The target is DNA-directed RNA polymerase subunit omega.

Target sequence: MARVTVQDAVEKIGNRFDLVLVAARRARQIQSGGKDALVPEENDKVTVIALREIEEGLITNQILDVRERQEQQEQQAAEIQAVTAIAEGRR

Starting nanobody (VHH), numbered sequentially rather than by an antibody scheme: QVQLVETGGGLVQPGGSLKLSCAASGSLDNLVREGWYRQAPGKQRELVATMFDSGRINSEDSVKGRFTISRDNAKNTVYLQMNSLKPEDTAVYYCNAILNDDYIQAYWGQGTQVTVSS

Modelled complex:
Amino acid sequence: MARVTVQDAVEKIGNRFDLVLVAARRARQIQSGGKDALVPEENDKVTVIALREIEEGLITNQILDVRERQEQQEQQAAEIQAVTAIAEGRR
Amino acid sequence: QVQLVETGGGLVQPGGSLKLSCAASGSLDNLVREGWYRQAPGKQRELVATMFDSGRINSEDSVKGRFTISRDNAKNTVYLQMNSLKPEDTAVYYCNAILNDDYIQAYWGQGTQVTVSS
Repeated sequence: MARVTVQDAVEKIGNRFDLVLVAARRARQIQSGGKDALVPEENDKVTVIALREIEEGLITNQILDVRERQEQQEQQAAEIQAVTAIAEGRR
Repeated sequence: QVQLVETGGGLVQPGGSLKLSCAASGSLDNLVREGWYRQAPGKQRELVATMFDSGRINSEDSVKGRFTISRDNAKNTVYLQMNSLKPEDTAVYYCNAILNDDYIQAYWGQGTQVTVSS
């Protein structure tokens, strides 16, 4: 069984420092952000899951940046909708 | 929302061939990658072959030259042609699709059993 290595993931990202940042951002999305893994979890730690996603070419900074912007917009819209509903529904 | 259904598994003798199909229902407009994984008894699920939306293909070394991934866009179907099958290819094969619609997300089929035994 092949396993993810730091070297395999570095080859996809291009350097070690960017790899750490991308992996940490993605791991937070999975662990704290409620996002599902894109690869089989296999009881791996979330950081290993993120490295496997990067090795498979699925995760880049560009993908993470777009997703985070969309989530911020959705959260802002939901907050506005909730405030509006409270104001309109008061008796 | 995408549903994936695998077909084509079965029992085959060593050296034989099988062609797996994965039919997708729903839109694949924002497809990032389709592919096949497999899981043998007692092992972790492993990647077999993938095809990115660009057409770039990646295959596990152990199946290189024996397995070919392809796609029929008109049928929304991805295939895995498996030739020169060996007992170590015995596994449940899973279809996988990655789409980046509102967020990047994976879809999985239910799996189809491939058994290579004399």

All structures and outcomes described here are computed, and none has been measured in an experiment.

## Variant 1: Asp101Tyr/Asp102Tyr

Two adjacent aspartates in the binder's CDR3 become tyrosines, exchanging negative charge for aromatic surface. The starting design has no reliably modelled position on the target, so neither aspartate has known contacts. Predicted affinity is essentially unchanged. The variant cannot be placed reliably either, and the starting design remains the running best.

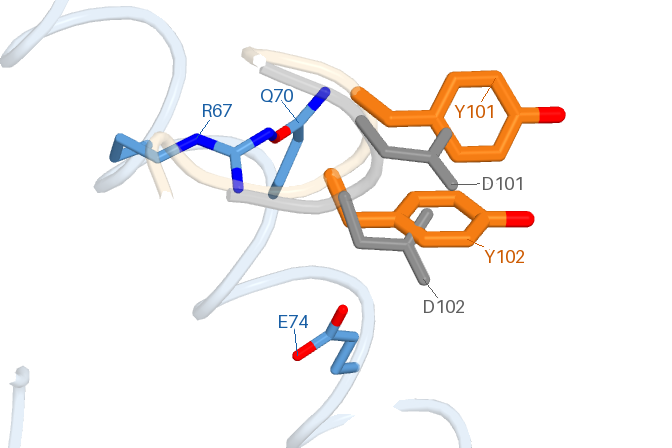
Asp101Tyr/Asp102Tyr with target Arg67, Gln70 and Glu74, showing old side chains in gray, new ones in orange and target residues in blue. Throughout, dashed lines are the polar contacts of just the one model drawn; the description keeps to bonds found in a majority of the models.

## Variant 2: Asp101Tyr

The CDR3 edit at position 101 is made alone, on an aspartate with no established partner. This variant underperforms the starting design in silico and is set aside. Its placement is uncertain too, so there are no contacts to explain the decline.

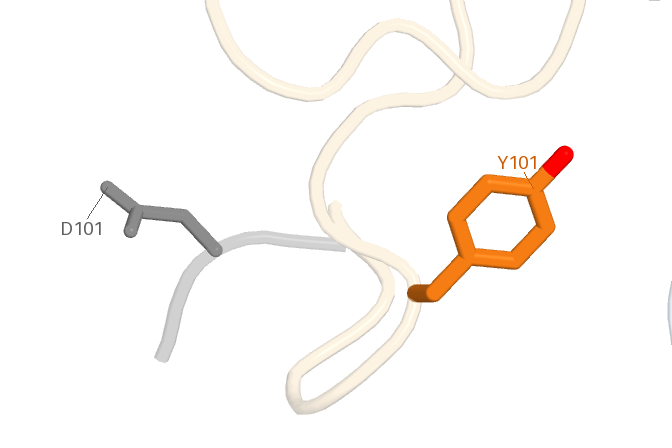
Asp101Tyr, with the old binder laid onto the new pose and no target residue near enough to draw.

## Variant 3: Phe52Trp/Asp102Tyr

The binder's Phe52, in CDR2, gains a larger ring system, and Asp102 in CDR3 becomes aromatic. Neither old residue has dependable contacts. In silico, the variant performs on a par with the starting design, which stays the running best. This much added aromatic surface does not settle how the two chains meet.

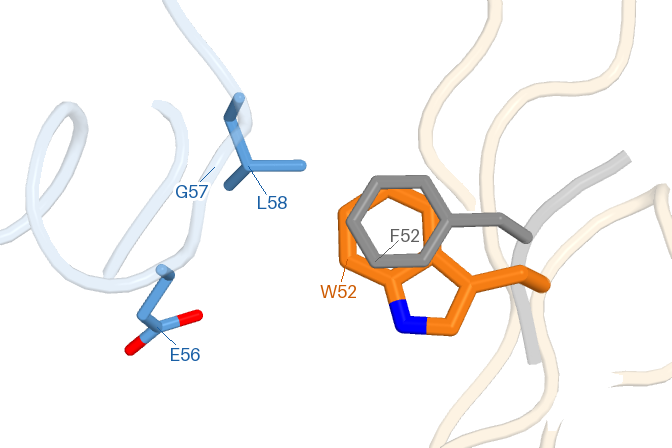
Phe52Trp with target Glu56, Gly57 and Leu58.

## Variant 4: Tyr103Arg

A long, positively charged side chain replaces the binder's CDR3 Tyr103, which has no assignable contacts. Predicted affinity decreases, and the edit is dropped. With the complex still poorly defined, the result says little about what this position would need in a settled interface.

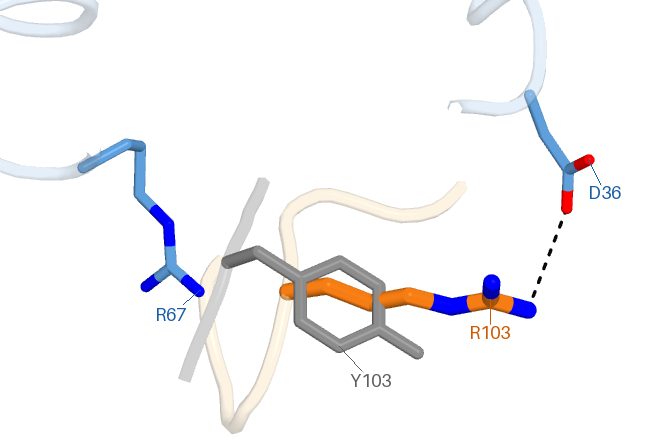
Tyr103Arg with target Asp36 and Arg67.

## Variant 5: Arg33Tyr/Ile98Val

The binder's CDR1 Arg33 trades its charge for a ring, while Ile98 in CDR3 loses a methyl group. Neither has a known partner in the starting design. The pair underperforms in silico and is not kept. No trustworthy binding geometry emerges, and the cost cannot be assigned to either edit.

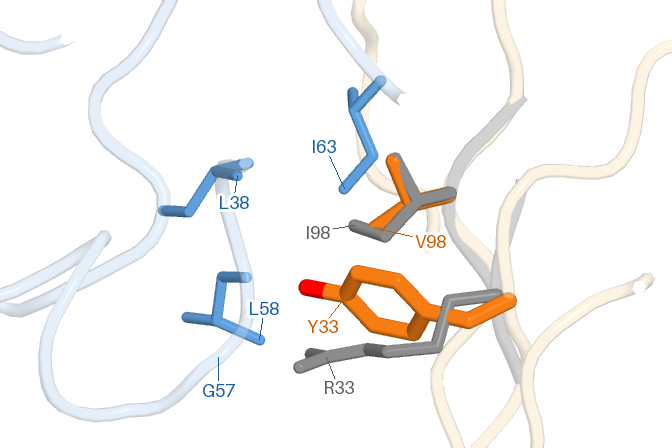
Arg33Tyr/Ile98Val with target Leu38, Gly57, Leu58 and Ile63, the old binder laid onto the new pose.

## Variant 6: Phe52Trp/Asp101Tyr/Asp102Tyr/Ile104Pro

The aromatic edits in the binder's CDR2 and CDR3 are combined with a proline in place of CDR3 Ile104. None of the old residues has a defined contact. Predicted affinity increases, and all four edits enter the new running best.

The nanobody now adopts a credible pose. Its Trp52 lies against target Gly57 and Leu58, and its Pro104 against Leu38 and Ile63. Binder Tyr101 also meets Ile63, while Tyr102 rests on target Gln62, Ile63 and Val66 and hydrogen-bonds to Gln62. Rings plausibly suit this largely nonpolar surface better than aspartates, and proline may restrain CDR3 in a shape that fits. Although the proline is the only edit not tried before, no variant isolates it, so the gain belongs to the combination.

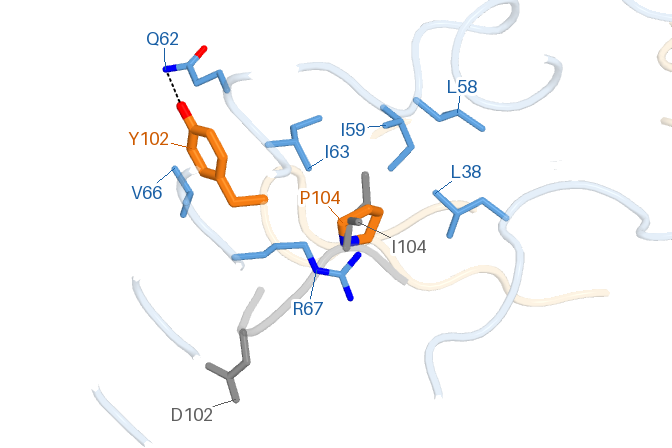
Ile104Pro and Asp102Tyr with target Leu38, Leu58, Gln62, Ile63, Val66 and Arg67.

## Variant 7: Tyr102Leu

The binder's Tyr102 covers target Gln62, Ile63 and Val66 and forms a hydrogen bond with Gln62. Changing it to leucine gives a variant that underperforms the running best in silico, so tyrosine stays. The pose becomes uncertain again. Leucine is hydrophobic but has neither the flat ring nor the hydroxyl, suggesting that nonpolar character alone is insufficient here.

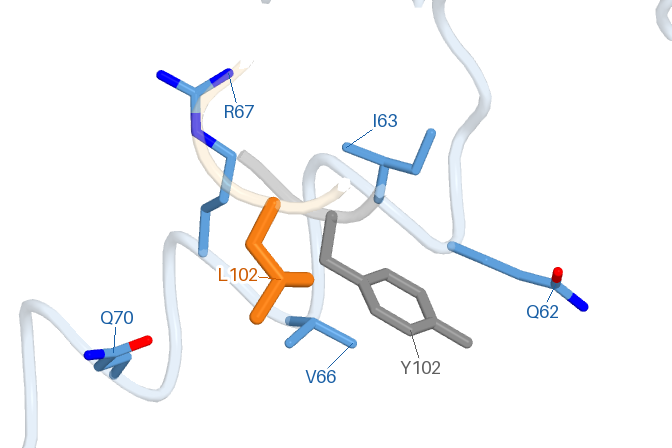
Tyr102Leu with target Gln62, Ile63, Val66, Arg67 and Gln70.

## Variant 8: Asp29Ser/Tyr103Ser

Serine replaces two binder residues. Asp29 in CDR1 has no persistent contact with the target, whereas Tyr103 in CDR3 lies against target Arg67 and Gln70 and hydrogen-bonds to the latter. The variant outperforms the running best in silico, and both serines are carried forward.

Ser29 also lacks a lasting contact, and Ser103 keeps only the one with Arg67, so the contacts do not explain the gain. The tyrosine may have fitted awkwardly, or removing a negative charge may help near the target's acidic residues. The two edits are not separated.

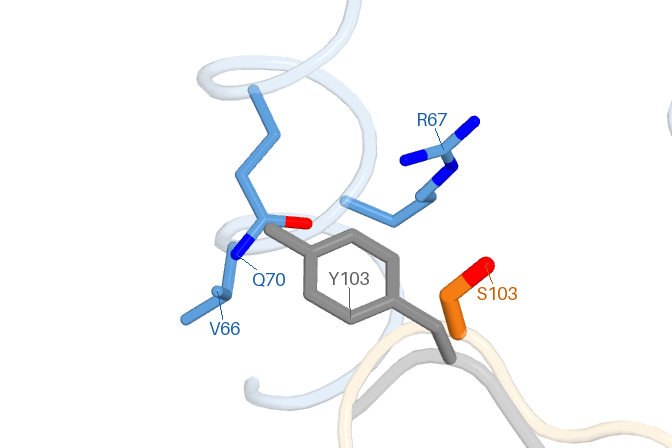
Tyr103Ser with target Val66, Arg67 and Gln70.

## Variant 9: Tyr101Asn

The binder's Tyr101, which leans on target Ile63, becomes a small polar amide. Predicted affinity decreases sharply, and the edit is rejected. The model no longer finds a dependable pose. Asparagine probably offers too little nonpolar surface for the isoleucine. Tyrosine therefore seems useful here once the surrounding interface exists, even though it did not help alone in the starting design.

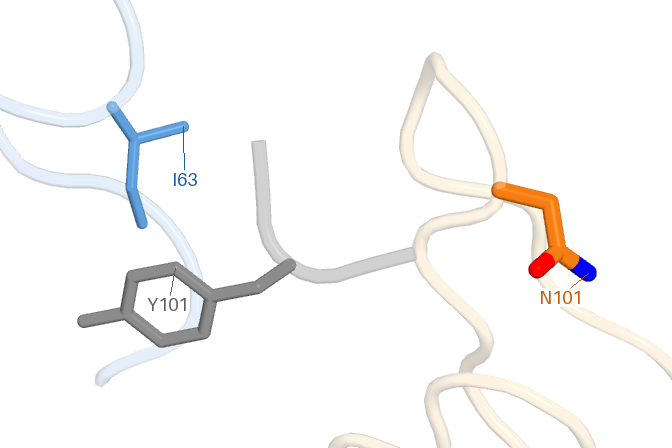
Tyr101Asn with target Ile63, the variant laid onto the earlier design's pose.

## Variant 10: Arg33Lys/Tyr102Glu

In the running best, binder Arg33 forms a salt bridge with target Glu56 and lies along Leu58. Binder Tyr102 hydrogen-bonds to target Gln62 and touches Ile63 and Val66. With lysine and glutamate in their places, the variant underperforms by a wide margin in silico and is discarded.

Its placement is unreliable. Lysine keeps the charge but lacks arginine's broad guanidinium group, and glutamate would bring a charge to a nonpolar patch. Either could be responsible.

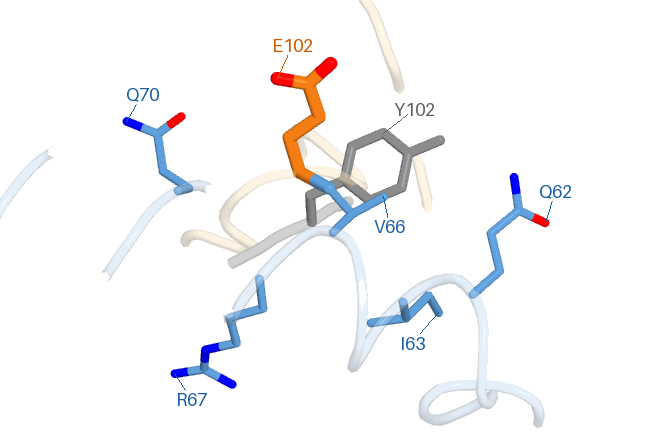
Tyr102Glu with target Gln62, Ile63, Val66, Arg67 and Gln70.

## Variant 11: Ser103Arg

The binder's Ser103, in contact with target Arg67, grows into an arginine. Predicted affinity increases, making this the running best.

Arg103 reaches target Glu74 on the helix and forms a salt bridge, which apparently outweighs its closeness to the like-charged target Lys35. The neighbouring binder residues adjust as well. Tyr101 and Tyr102 both leave target Ile63, Tyr101 gains a backbone hydrogen bond to Arg67, Tyr102 meets Gln70, and Pro104 touches Arg67. Some of the benefit may come from this reseating of CDR3. Arginine at 103 lowered predicted affinity in the starting design, so it seems to need the other edits to position it.

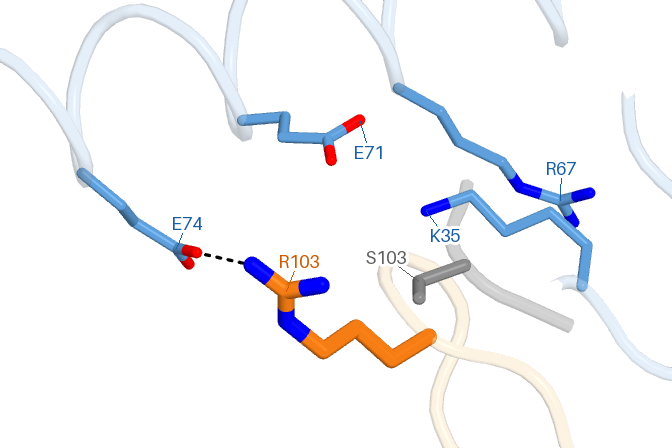
Ser103Arg with target Lys35, Arg67, Glu71 and Glu74.

## Variant 12: Arg33Glu

This edit reverses the charge of binder Arg33, which pairs with target Glu56 and rests against Leu58. The result is a large decrease in predicted affinity, and arginine is retained. The variant has no well-defined pose. In the previous arrangement, a glutamate would face another carboxylate, probably turning an attraction into a repulsion.

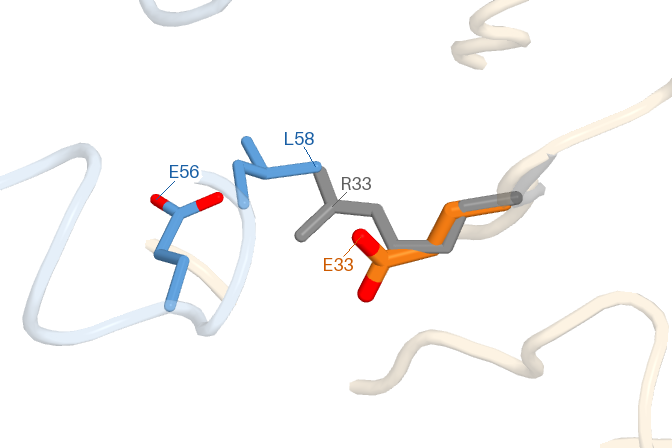
Arg33Glu with target Glu56 and Leu58, the variant laid onto the earlier design's pose.

## Variant 13: Ile98Trp/Tyr102Trp

Tryptophan enters two CDR3 positions of the binder. Ile98 sits against target Leu38 and Leu58, and Tyr102 against Val66 and Gln70. In silico, this variant heavily underperforms the running best, and neither edit is kept. The chains can no longer be placed together with confidence. An indole may be too bulky between the leucines or against the helix, but the paired edits leave open which site is at fault.

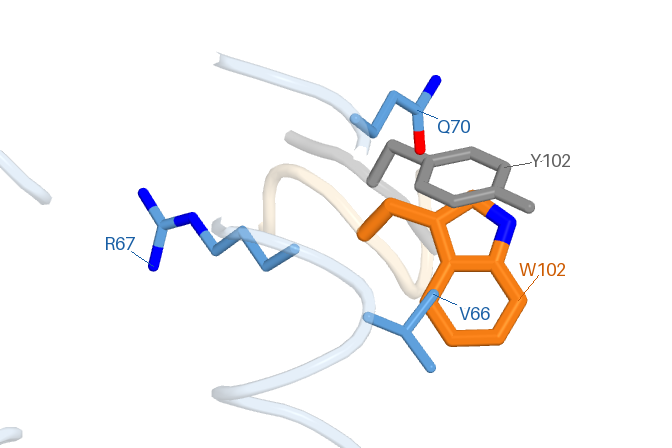
Tyr102Trp with target Val66, Arg67 and Gln70.

## Variant 14: Pro104Met

The binder's Pro104 touches both target Leu38, in a loop, and Arg67, in a helix. It is replaced by the longer, flexible methionine. Predicted affinity decreases steeply, so proline stays. The defined pose is lost even though methionine is nonpolar. Since the designs with isoleucine here also lacked one, proline's compact shape or its restraint on the backbone probably matters more than hydrophobicity.

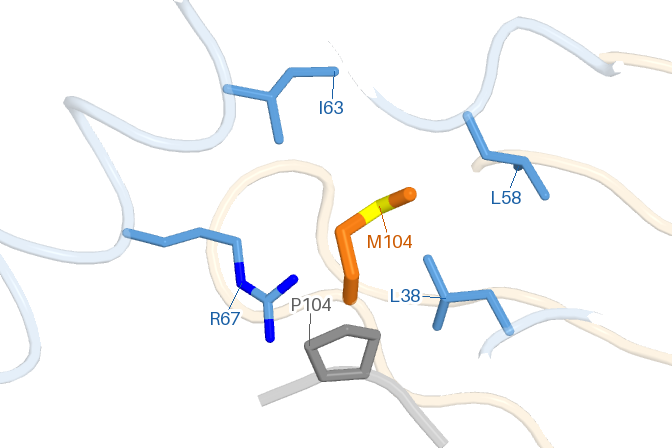
Pro104Met with target Leu38, Leu58, Ile63 and Arg67.

## Variant 15: Arg103Tyr

Binder Arg103, which forms a salt bridge with target Glu74 and lies near Lys35, returns to the original tyrosine. The variant underperforms markedly in silico and is dropped.

A pose survives, with Tyr103 against target Arg67, but the salt bridge is gone. Binder Tyr101 returns to Ile63 and gives up its backbone hydrogen bond to Arg67, while Tyr102 loses Gln70 and Pro104 loses Arg67. This largely undoes the changes seen in variant 11, supporting the idea that Arg103 both supplies a charge pair and helps seat the loop.

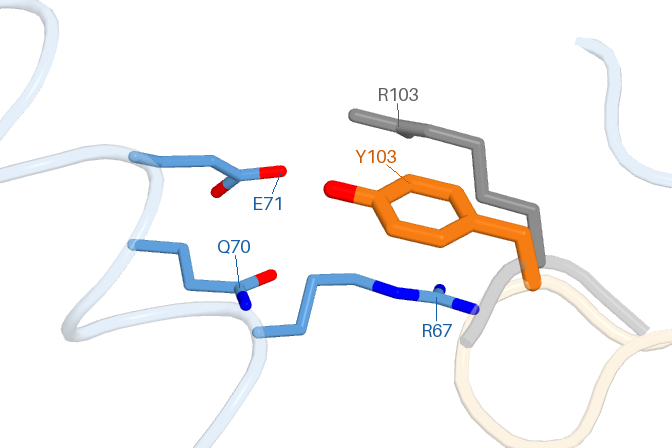
Arg103Tyr with target Arg67, Gln70 and Glu71, the old binder laid onto the new pose.

## Variant 16: Arg33Gln

A neutral, polar glutamine takes the place of binder Arg33, the partner of target Glu56 and Leu58. Predicted affinity decreases greatly, and the running best stands. Again the binder has no reliable placement. Glutamine introduces no repelling charge, so the loss suggests that arginine actively holds this site through its charge, its reach or both.

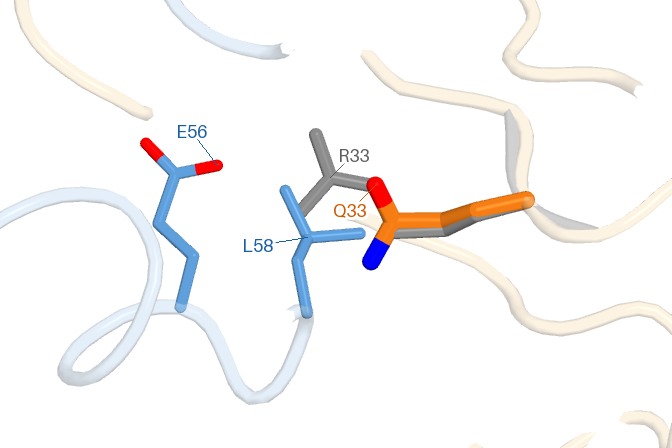
Arg33Gln with target Glu56 and Leu58, the variant laid onto the earlier design's pose.

## Variant 17: Gln105Arg

Gln105 in the binder's CDR3 only grazes target Leu38. With arginine in its place, the variant outperforms the running best in silico and succeeds it. Arg105 forms a salt bridge with Asp36 in the same target loop, and no other contact changes are noted. The likely explanation is that a longer, positive side chain reaches an available carboxylate from a position that was contributing little.

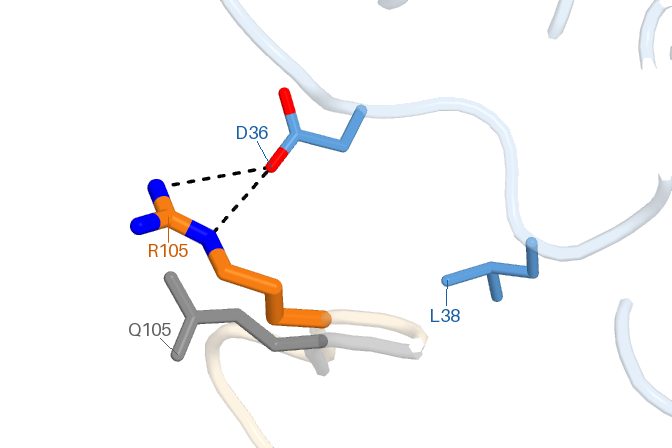
Gln105Arg with target Asp36 and Leu38.

## Variant 18: Arg33His/Tyr102Phe/Arg103Gly/Ala106His

Four binder residues change together. Arg33 pairs with target Glu56 and touches Leu58, Tyr102 lies on Val66 and Gln70, Arg103 pairs with Glu74, and Ala106 in CDR3 sits against Leu38. There is a major decrease in predicted affinity, and none of the edits is adopted.

No dependable pose remains. Removing the arginines that engage Glu56 and Glu74 is a plausible cause, given the earlier single edits at those positions. Histidine might also crowd Leu38, but the individual effects cannot be separated.

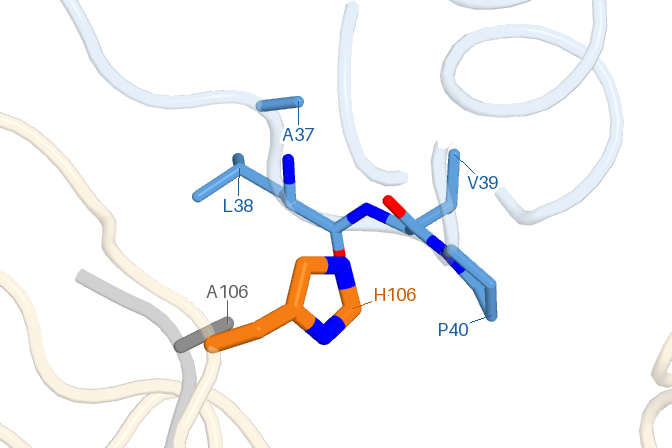
Ala106His with target Ala37, Leu38, Val39 and Pro40, the variant laid onto the earlier design's pose.

## Variant 19: Tyr102Phe

This edit removes just the hydroxyl of binder Tyr102, which lies against target Val66 and Gln70. Predicted affinity holds about level, and the running best keeps its tyrosine. Phe102 maintains the contact with Gln70, though not with Val66. The earlier hydrogen bond to Gln62 is already absent in the running best, so the hydroxyl appears dispensable and the ring seems to do the work.

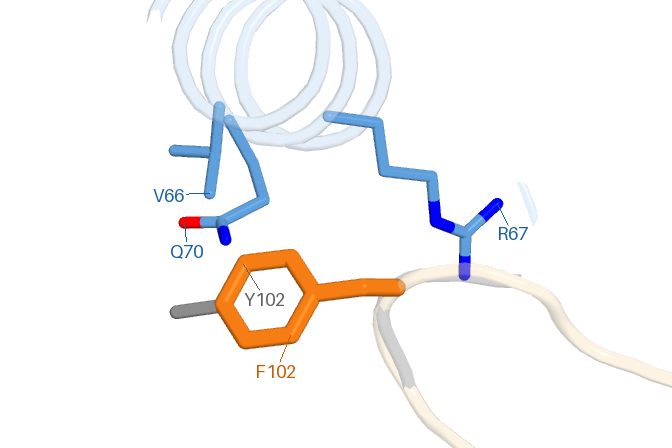
Tyr102Phe with target Val66, Arg67 and Gln70.

## What the predictions favor

The best design overall is variant 17, carrying Asp29Ser/Phe52Trp/Asp101Tyr/Asp102Tyr/Tyr103Arg/Ile104Pro/Gln105Arg. It far outperforms the starting design in silico, with moderate confidence in the modelled interface.

Final sequence: QVQLVETGGGLVQPGGSLKLSCAASGSLSNLVREGWYRQAPGKQRELVATMWDSGRINSEDSVKGRFTISRDNAKNTVYLQMNSLKPEDTAVYYCNAILNYYRPRAYWGQGTQVTVSS

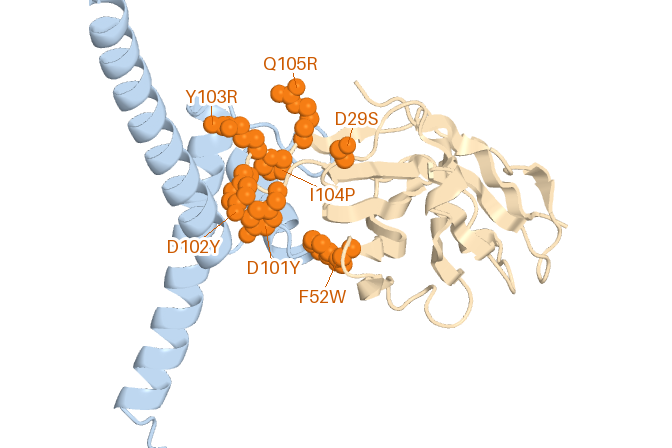
The final complex, with the target in pale blue, the binder in pale orange and side chains that differ from the start as orange spheres.

The predictions favor a binder that covers the target's nonpolar patch around Leu38 and Leu58 and engages the nearby carboxylates with arginines. Binder Arg33 pairs with target Glu56, Arg103 with Glu74, and Arg105 with Asp36. Single edits support each of these, although Arg103 helps only once the rest of the interface is in place.

On the nonpolar patch, binder Ile98, Pro104 and Ala106 meet target Leu38, while Ile98, Trp52 and Arg33 meet Leu58. Proline is preferred at 104, but the individual value of Trp52 and Ser29 is untested. Along the target helix, the predictions favor tyrosine at binder position 101, whose backbone hydrogen-bonds to Arg67, and tyrosine or phenylalanine at 102, against Gln70.

The binder's framework also contributes, though it was never edited. Tyr37, Arg45 and Trp108 contact target Pro40, with Trp108 also touching Val39. Binder Tyr37 hydrogen-bonds to target Glu56, which Leu47 also touches, and binder Gln44 lies against target Glu42 and hydrogen-bonds to Asp44.

The predictions disfavor glutamate or glutamine at binder position 33, asparagine at 101, leucine at 102, a return to tyrosine at 103 and methionine at 104. Tryptophan at 98 or 102, glutamate at 102 and histidine at 106 call for caution, though each lowered predicted affinity only in company with other edits.